# Side-chain choices for an antibody against Sigma-70 region 2

A tyrosine near the end of a helix is the most distinctive residue of this site on Sigma-70 region 2 from Paenibacillus. The binder was an antibody Fv. Every structure here was predicted, and the binding outcomes were computed from those structures rather than measured.

Target sequence: MNGTTALHDTVSLLRGVEHYCFQVAYYLLGNDLDAAEAGKHALLALARDRRFLNGGEDERKRLAKSAAIACAMKRAGAETATQKSG

Starting Fv: VH: EVQLVQSGAEVKKPGESLKISCKGSGYTFPVNYIGWVRQMPGKGLEWMGIIWFRNSNTRYSPSFQGQVTISADKSITTAYLQWSSLKASDTAMYYCARDDIPRDLYYWGQGTLVTVSS VL: DIVMTQTPLSSPVTLGQPASISCRSSQSFLYEGIGLFFSWLQQRPGQPPRLLIYDVSNRASGVPDRFSGSGAGTDFTLKISRVEAEDVGVYYCMQNGEHPITFGGGTKVEIK

A model of the two together, with the target as the first chain:
Amino acid sequence: MNGTTALHDTVSLLRGVEHYCFQVAYYLLGNDLDAAEAGKHALLALARDRRFLNGGEDERKRLAKSAAIACAMKRAGAETATQKSG
Amino acid sequence: EVQLVQSGAEVKKPGESLKISCKGSGYTFPVNYIGWVRQMPGKGLEWMGIIWFRNSNTRYSPSFQGQVTISADKSITTAYLQWSSLKASDTAMYYCARDDIPRDLYYWGQGTLVTVSS
Amino acid sequence: DIVMTQTPLSSPVTLGQPASISCRSSQSFLYEGIGLFFSWLQQRPGQPPRLLIYDVSNRASGVPDRFSGSGAGTDFTLKISRVEAEDVGVYYCMQNGEHPITFGGGTKVEIK
Repeated sequence: MNGTTALHDTVSLLRGVEHYCFQVAYYLLGNDLDAAEAGKHALLALARDRRFLNGGEDERKRLAKSAAIACAMKRAGAETATQKSG
Repeated sequence: EVQLVQSGAEVKKPGESLKISCKGSGYTFPVNYIGWVRQMPGKGLEWMGIIWFRNSNTRYSPSFQGQVTISADKSITTAYLQWSSLKASDTAMYYCARDDIPRDLYYWGQGTLVTVSS
Repeated sequence: DIVMTQTPLSSPVTLGQPASISCRSSQSFLYEGIGLFFSWLQQRPGQPPRLLIYDVSNRASGVPDRFSGSGAGTDFTLKISRVEAEDVGVYYCMQNGEHPITFGGGTKVEIK
């Protein structure tokens, strides 16, 4: 498998969960900009996750939800720490 | 342990204003929000809308946009549902609820019965 | 809005017998197929709703294993393998995959 084919397949899988990751993050954060940022980080994490790349649709959806939750919580936690220090 | 405690039952007349509350406790995470659900007598559940405490943003179901106001005071972790002018058709049980991620709507308040009659 | 249609509206059941409740959504949830934001609620008489099943098939904490959820696409099912007296109440399906959150019309389970 050449690098161009592997990259194309990975991008296709990520596009399949991109909107889902955004919706999960938005539901948690209530803000488009924060949700878009958390969603991007979730997609970056999924892009390097062998379970996501090699799994079926069900497993990809579970992993995408978990990644979006984790990234949303991390972003919300970073904001809270900034507020406390101010 | 997360708990949602709502204000007590209300008996009102048409045209009166009302503000009911839902106080959350036990939140240990930075993500914090409350949704409101209406249940008319003998009827099913209807989603009204949600408020996020972190930024005070709200999202209403289209059927309730402009009909009620959802607000919050995050210093006391309390969400509010309010009417400027009640109608008899507002007679219902009102619940607040939220997720315990990943469990959708795991936490529910005990409900606030609002009765609007002449 | 996604319309959630439940059947039956009423399910009188002999104690110890199974019950089956269906829910159909008017469209597939986002990203086609798995309603990871699909849940079942139980409302016992005089009580607030209680989460039974989340992500289609996962039982919430404290929910007996006689409750099971299944489904894909637009068709979902809640089964109670052996109805007990405490299972009397109204059951609602719910989607939280697309705003606004919407509920099914409810199915009343009662002992006949």

H: and L: mark the antibody's heavy and light chains, each numbered sequentially, while unprefixed residues, including that tyrosine, Y27, belong to the target. Each trial was compared with the parent sequence, meaning the best design at that point.

## The surface around Y27 and its margins

Trial 1 combined W to F at position H:52 with Y to Q at position L:31. The model suggested that the pair left affinity lower than before. H:W52 in CDR-H2 had covered Y26, Y27, L29 and G30 and hydrogen-bonded to the Y27 backbone, while L:Y31 in CDR-L1 had lain against G16, V17, Y20 and K61. The variant could not be placed reliably, so lost aromatic surface was only a possible explanation.

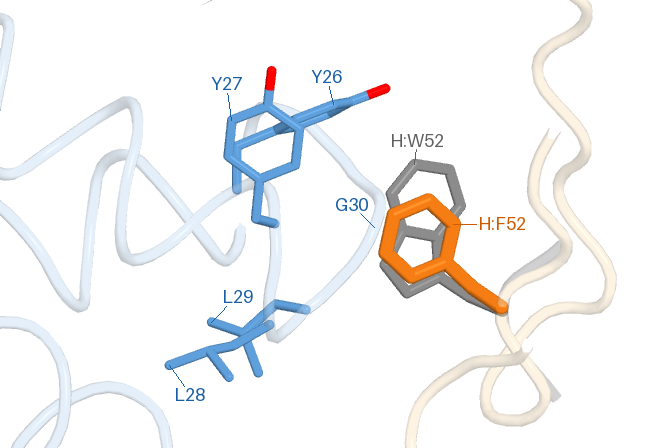
W to F at position H:52, with the old side chain gray, the new one orange and target residues Y26 to G30 blue. Throughout, dashed lines are the polar contacts of just the one model drawn; only those that persist from model to model count as bonds in the text.

Trial 2 changed G to I at position L:97 and H to F at position L:99, both in CDR-L3. As a result, predicted affinity was gained. L:G97 had grazed Q23, and the isoleucine found no lasting partner. L:F99 reached both Y26 and Y27, where histidine had met only Y27, and L:I101 also settled against Y27. Fuller nonpolar cover of the tyrosines may have helped, though neither mutation was tested alone. Both were carried forward.

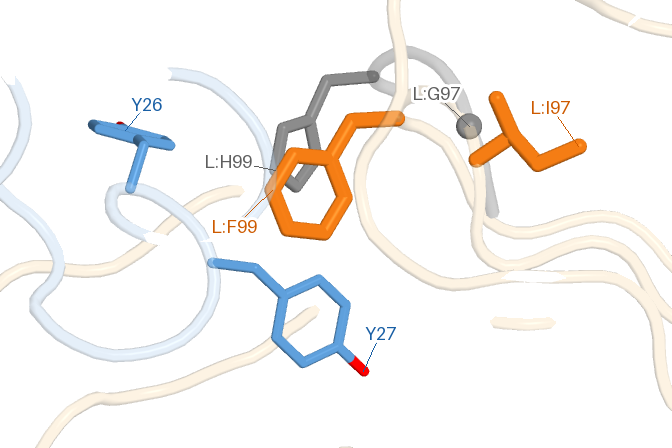
H to F at position L:99 and G to I at position L:97, with Y26 and Y27.

Trial 3 was F to S at position H:29, in CDR-H1. My read of the prediction: probably a gain in affinity. In the parent sequence the phenylalanine only brushed T80 and Q83, and serine only brushed M73, so the contacts did not explain the gain. The serine joined the parent sequence.

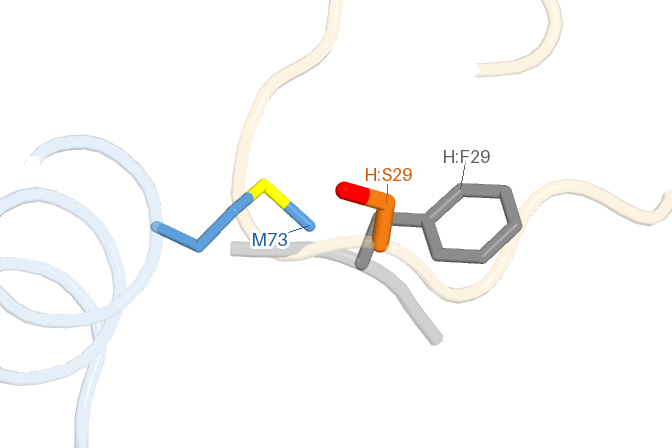
F to S at position H:29, with M73.

Trial 4 paired R to Q at position H:59 with L to M at position L:36. Given these mutations, the variant was expected to fall short of the parent sequence in binding. Both arginine and glutamine skimmed Y26, while methionine traded the leucine's contact with K61 for Y20 and K65. Neither change offered a clear cause.

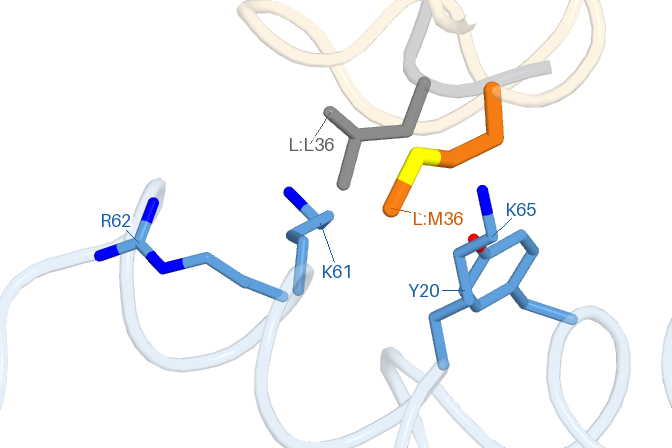
L to M at position L:36, with Y20, K61, R62 and K65.

## The heavy chain at Y27, L28 and L29

Trial 5 made I to W at position H:101 and N to I at position L:96. Modelled binding afterwards was weaker. H:I101 in CDR-H3 had rested on a hydrophobic patch formed by L28, I69 and M73. Tryptophan kept L28 and I69 but exchanged M73 for Y27, and position L:96 touched Y27 either way. The bulky ring may have fitted the patch poorly, or the asparagine's polar group may have been missed.

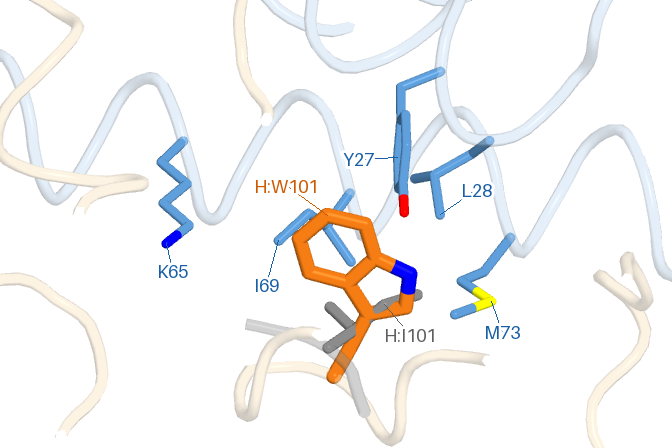
I to W at position H:101, with Y27, L28, I69 and M73.

Trial 6 combined Y to N at position H:33 with W to F at position H:52. So, variant versus parent sequence: the variant was predicted to bind more weakly. H:N33 replaced the tyrosine's packing against Y27 and L28 with hydrogen bonds to their backbone. H:F52 lay on L28, L29 and G30, leaving both target tyrosines, and it lacked the ring NH that had bonded to Y27. L:F37 also shifted from Y20 to Y27. The new hydrogen bonds apparently did not repay what the two original rings had supplied.

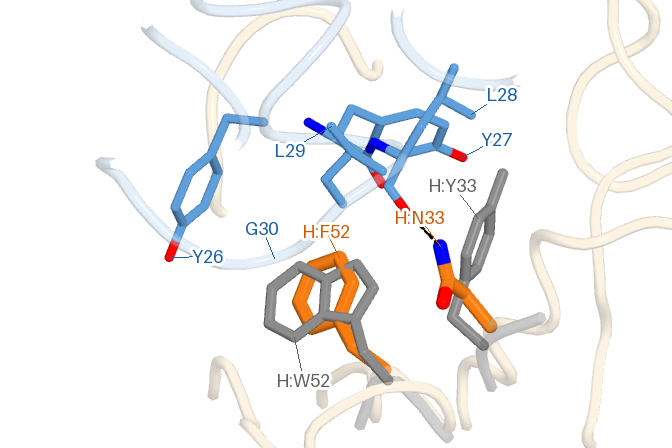
W to F at position H:52 and Y to N at position H:33, with Y26 to G30.

Trial 7 made V to R at position H:31 and R to L at position H:54. The model suggested that this left affinity far lower. H:V31 had touched L28 and M73, whereas arginine there held no stable contact. H:R54 had hydrogen-bonded to the L29 backbone and formed salt bridges with D34 and E79, but leucine merely leaned on A76. H:P30 lost G77 too. Both swaps plausibly mismatched the surface, putting charge beside a greasy patch and hydrocarbon beside acids.

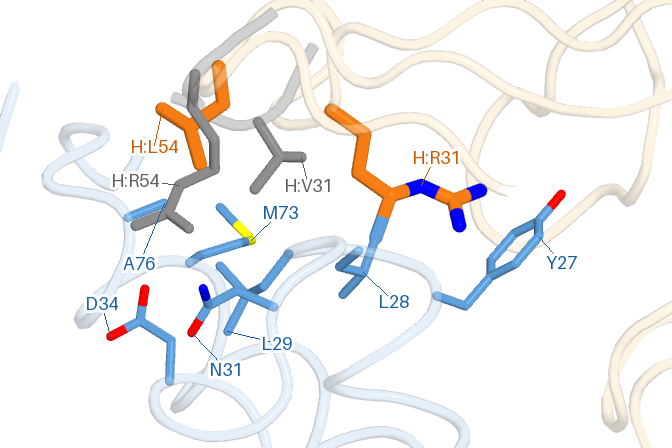
R to L at position H:54 and V to R at position H:31, with L28, L29, D34, M73 and A76.

Trial 8 was D to N at position H:99, in CDR-H3. As a result, computed affinity was neither appreciably gained nor lost. The aspartate had touched and hydrogen-bonded to Y27, while asparagine made no persistent contact, suggesting that this bond was worth little overall. The parent sequence stayed unchanged.

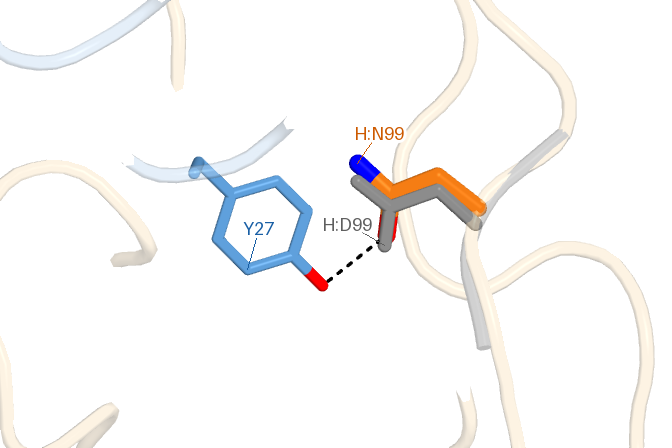
D to N at position H:99, with Y27.

## CDR-L1 along H19, Y20 and V24

Trial 9 joined W to F at position H:52 with F to L at position L:37. My read of the model: probably a large loss in affinity. The antibody adopted a different pose. Position H:52 left the Y27 region for D32, L33 and A36, and position L:37 left Y20 and V24 for K40, H41 and L44. Shrinking an aromatic on each chain may have left too little to hold the original orientation.

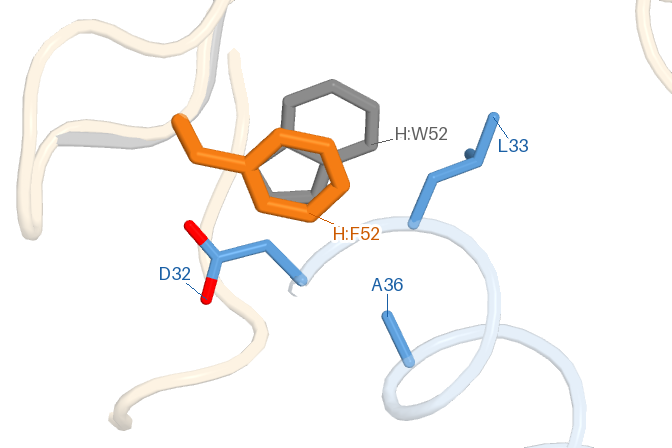
W to F at position H:52, with D32, L33 and A36, and the old binder laid onto the new pose.

Trial 10 was E to R at position L:32. Given this charge reversal, the variant was expected to roughly equal the parent sequence in binding. Glutamate had only glancing contact with E57 and K61, and arginine with H19 and Q23, so the position was probably too peripheral for charge to matter. The mutation was not kept.

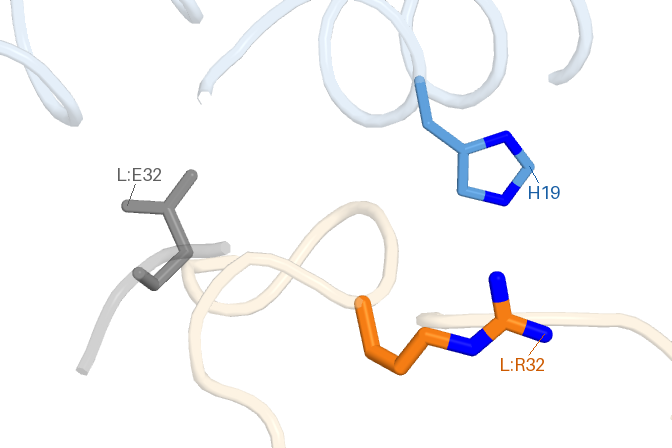
E to R at position L:32, with H19, and the old binder laid onto the new pose.

Trial 11 combined Y to S at position L:31 with F to L at position L:37. Predicted binding afterwards was about the same. Serine gave up the tyrosine's contacts with H19 and Y20, while leucine held Y20 and exchanged V24 for K65. This flank seemed to tolerate smaller side chains, so leucine at L:37 was unlikely to explain trial 9 by itself. Neither mutation was retained.

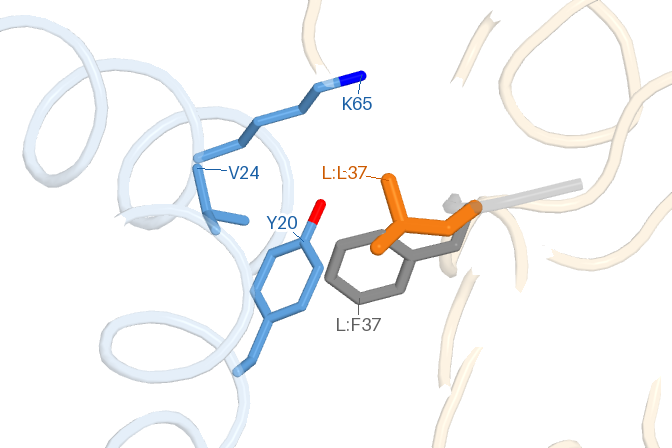
F to L at position L:37, with Y20, V24 and K65.

## CDR-H3 beside K65, I69 and M73

Trial 12 paired D to N at position H:99 with P to E at position H:102. So, against the parent sequence, the variant was predicted to bind tighter. H:N99 lost the hydrogen bond to Y27. Proline had scarcely reached K65 and I69, whereas glutamate lay against I69 and M73, presumably through its methylene groups. Elsewhere, H:I101 gained Y27, H:D104 formed a salt bridge with K65, and L:E98 hydrogen-bonded to H19.

Because the asparagine alone had been neutral, the change at H:102 probably drove the gain, perhaps with its help. Removing proline may have let the loop settle closer. Both mutations were carried forward.

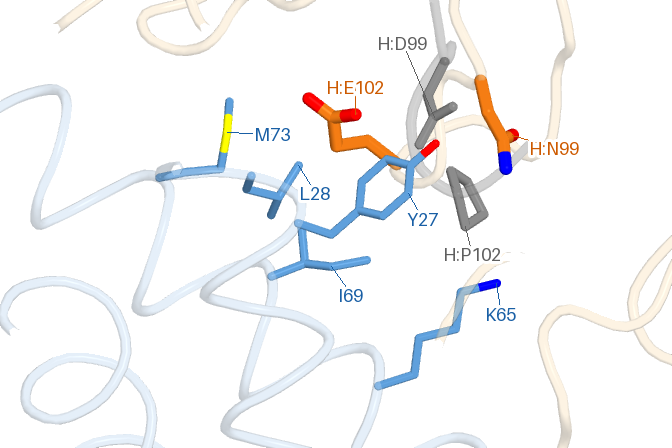
P to E at position H:102 and D to N at position H:99, with Y27, K65, I69 and M73.

Trial 13 made I to G at position H:101 and L to S at position L:30. The model put affinity far lower than before. Glycine lost the isoleucine's hold on Y27 and L28, and serine gave up H19, just grazing K61. The H:D104 salt bridge went too, as did the contacts of H:E102 with I69 and L:Y31 with Y20, although L:N96 gained a hydrogen bond to Y27. Removing both hydrophobic side chains likely loosened the surrounding loops.

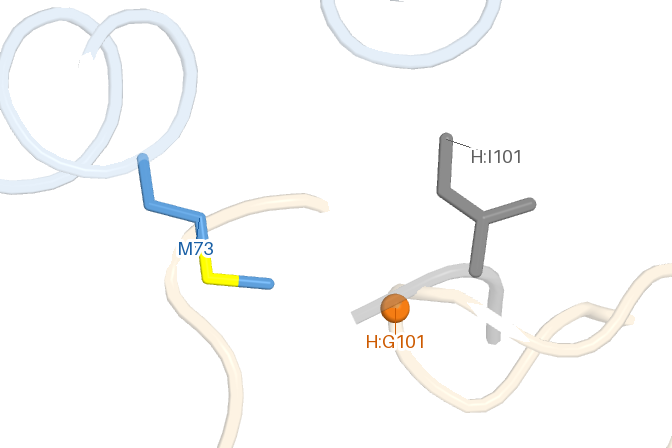
I to G at position H:101, with M73, and the old binder laid onto the new pose.

## CDR-H2 beside D34, E79 and Y26

Trial 14 was R to F at position H:54. As a result, much predicted affinity was lost. Phenylalanine touched L29, A76 and E79 but could reproduce neither the salt bridges to D34 and E79 nor the hydrogen bond to the L29 backbone. H:I101 also lost Y27 and L28, and H:D104 lost K65. This single mutation argued that the spot needed charge and hydrogen-bond donors, consistent with leucine in trial 7.

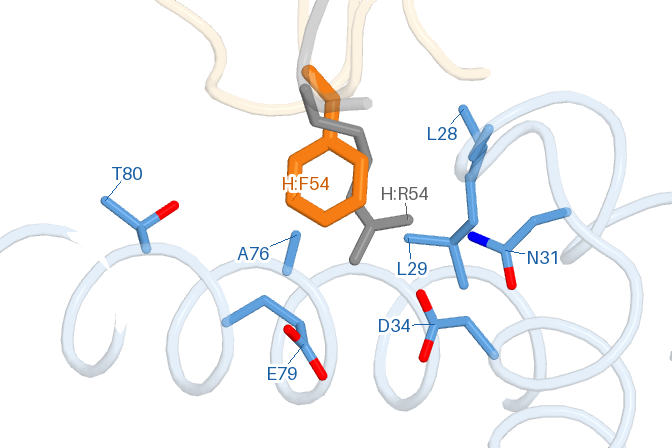
R to F at position H:54, with L29, D34, A76 and E79.

Trial 15 combined R to Y at position H:59 with F to G at position L:37. My read of the prediction: probably a large drop in affinity. The pose changed, with H:Y59 on L28, K65 and I69, where arginine had hydrogen-bonded to Y26. L:G37 left Y20 and V24 and hardly reached K74. Glycine may have removed support that leucine could still provide, but the two mutations were not separated.

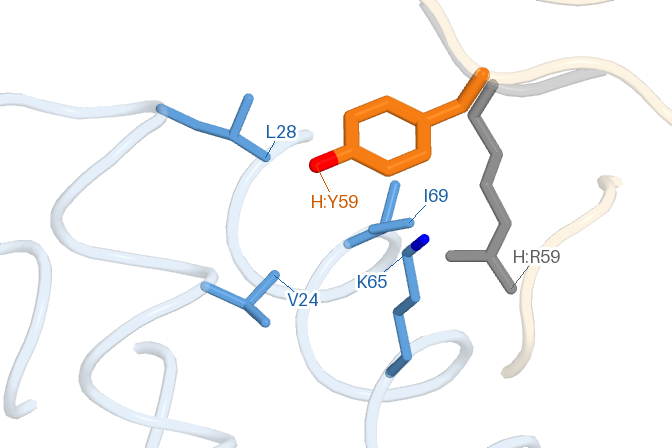
R to Y at position H:59, with V24, L28, K65 and I69, and the old binder laid onto the new pose.

## The whole interface

The best design came from trial 12. It carried H:S29, H:N99, H:E102, L:I97 and L:F99, had a confidently modelled interface, and was predicted to bind far better than the start.

Final Fv: VH: EVQLVQSGAEVKKPGESLKISCKGSGYTSPVNYIGWVRQMPGKGLEWMGIIWFRNSNTRYSPSFQGQVTISADKSITTAYLQWSSLKASDTAMYYCARNDIERDLYYWGQGTLVTVSS VL: DIVMTQTPLSSPVTLGQPASISCRSSQSFLYEGIGLFFSWLQQRPGQPPRLLIYDVSNRASGVPDRFSGSGAGTDFTLKISRVEAEDVGVYYCMQNIEFPITFGGGTKVEIK

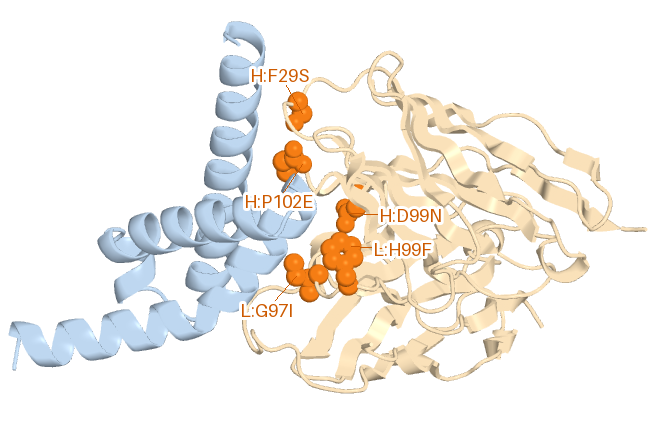
The final complex, with the target pale blue, the binder pale orange and side chains that differ from the start as orange spheres.

The predictions favored surrounding Y26, Y27 and L28 with aromatics at H:Y33, H:W52 and L:F99, backed by medium-sized hydrophobic residues at H:V31 and H:I101. They favored arginine at H:54 facing D34 and E79, glutamate over proline at H:102, and acids at H:D104 and L:D55 beside K65. Near Y20, either phenylalanine or leucine could serve at L:37, and L:32 accepted either charge.

The clearest thing to avoid was a nonpolar residue at H:54. On the evidence of paired mutations only, the predictions also disfavored phenylalanine at H:52, glycine or tryptophan at H:101, and glycine at L:37.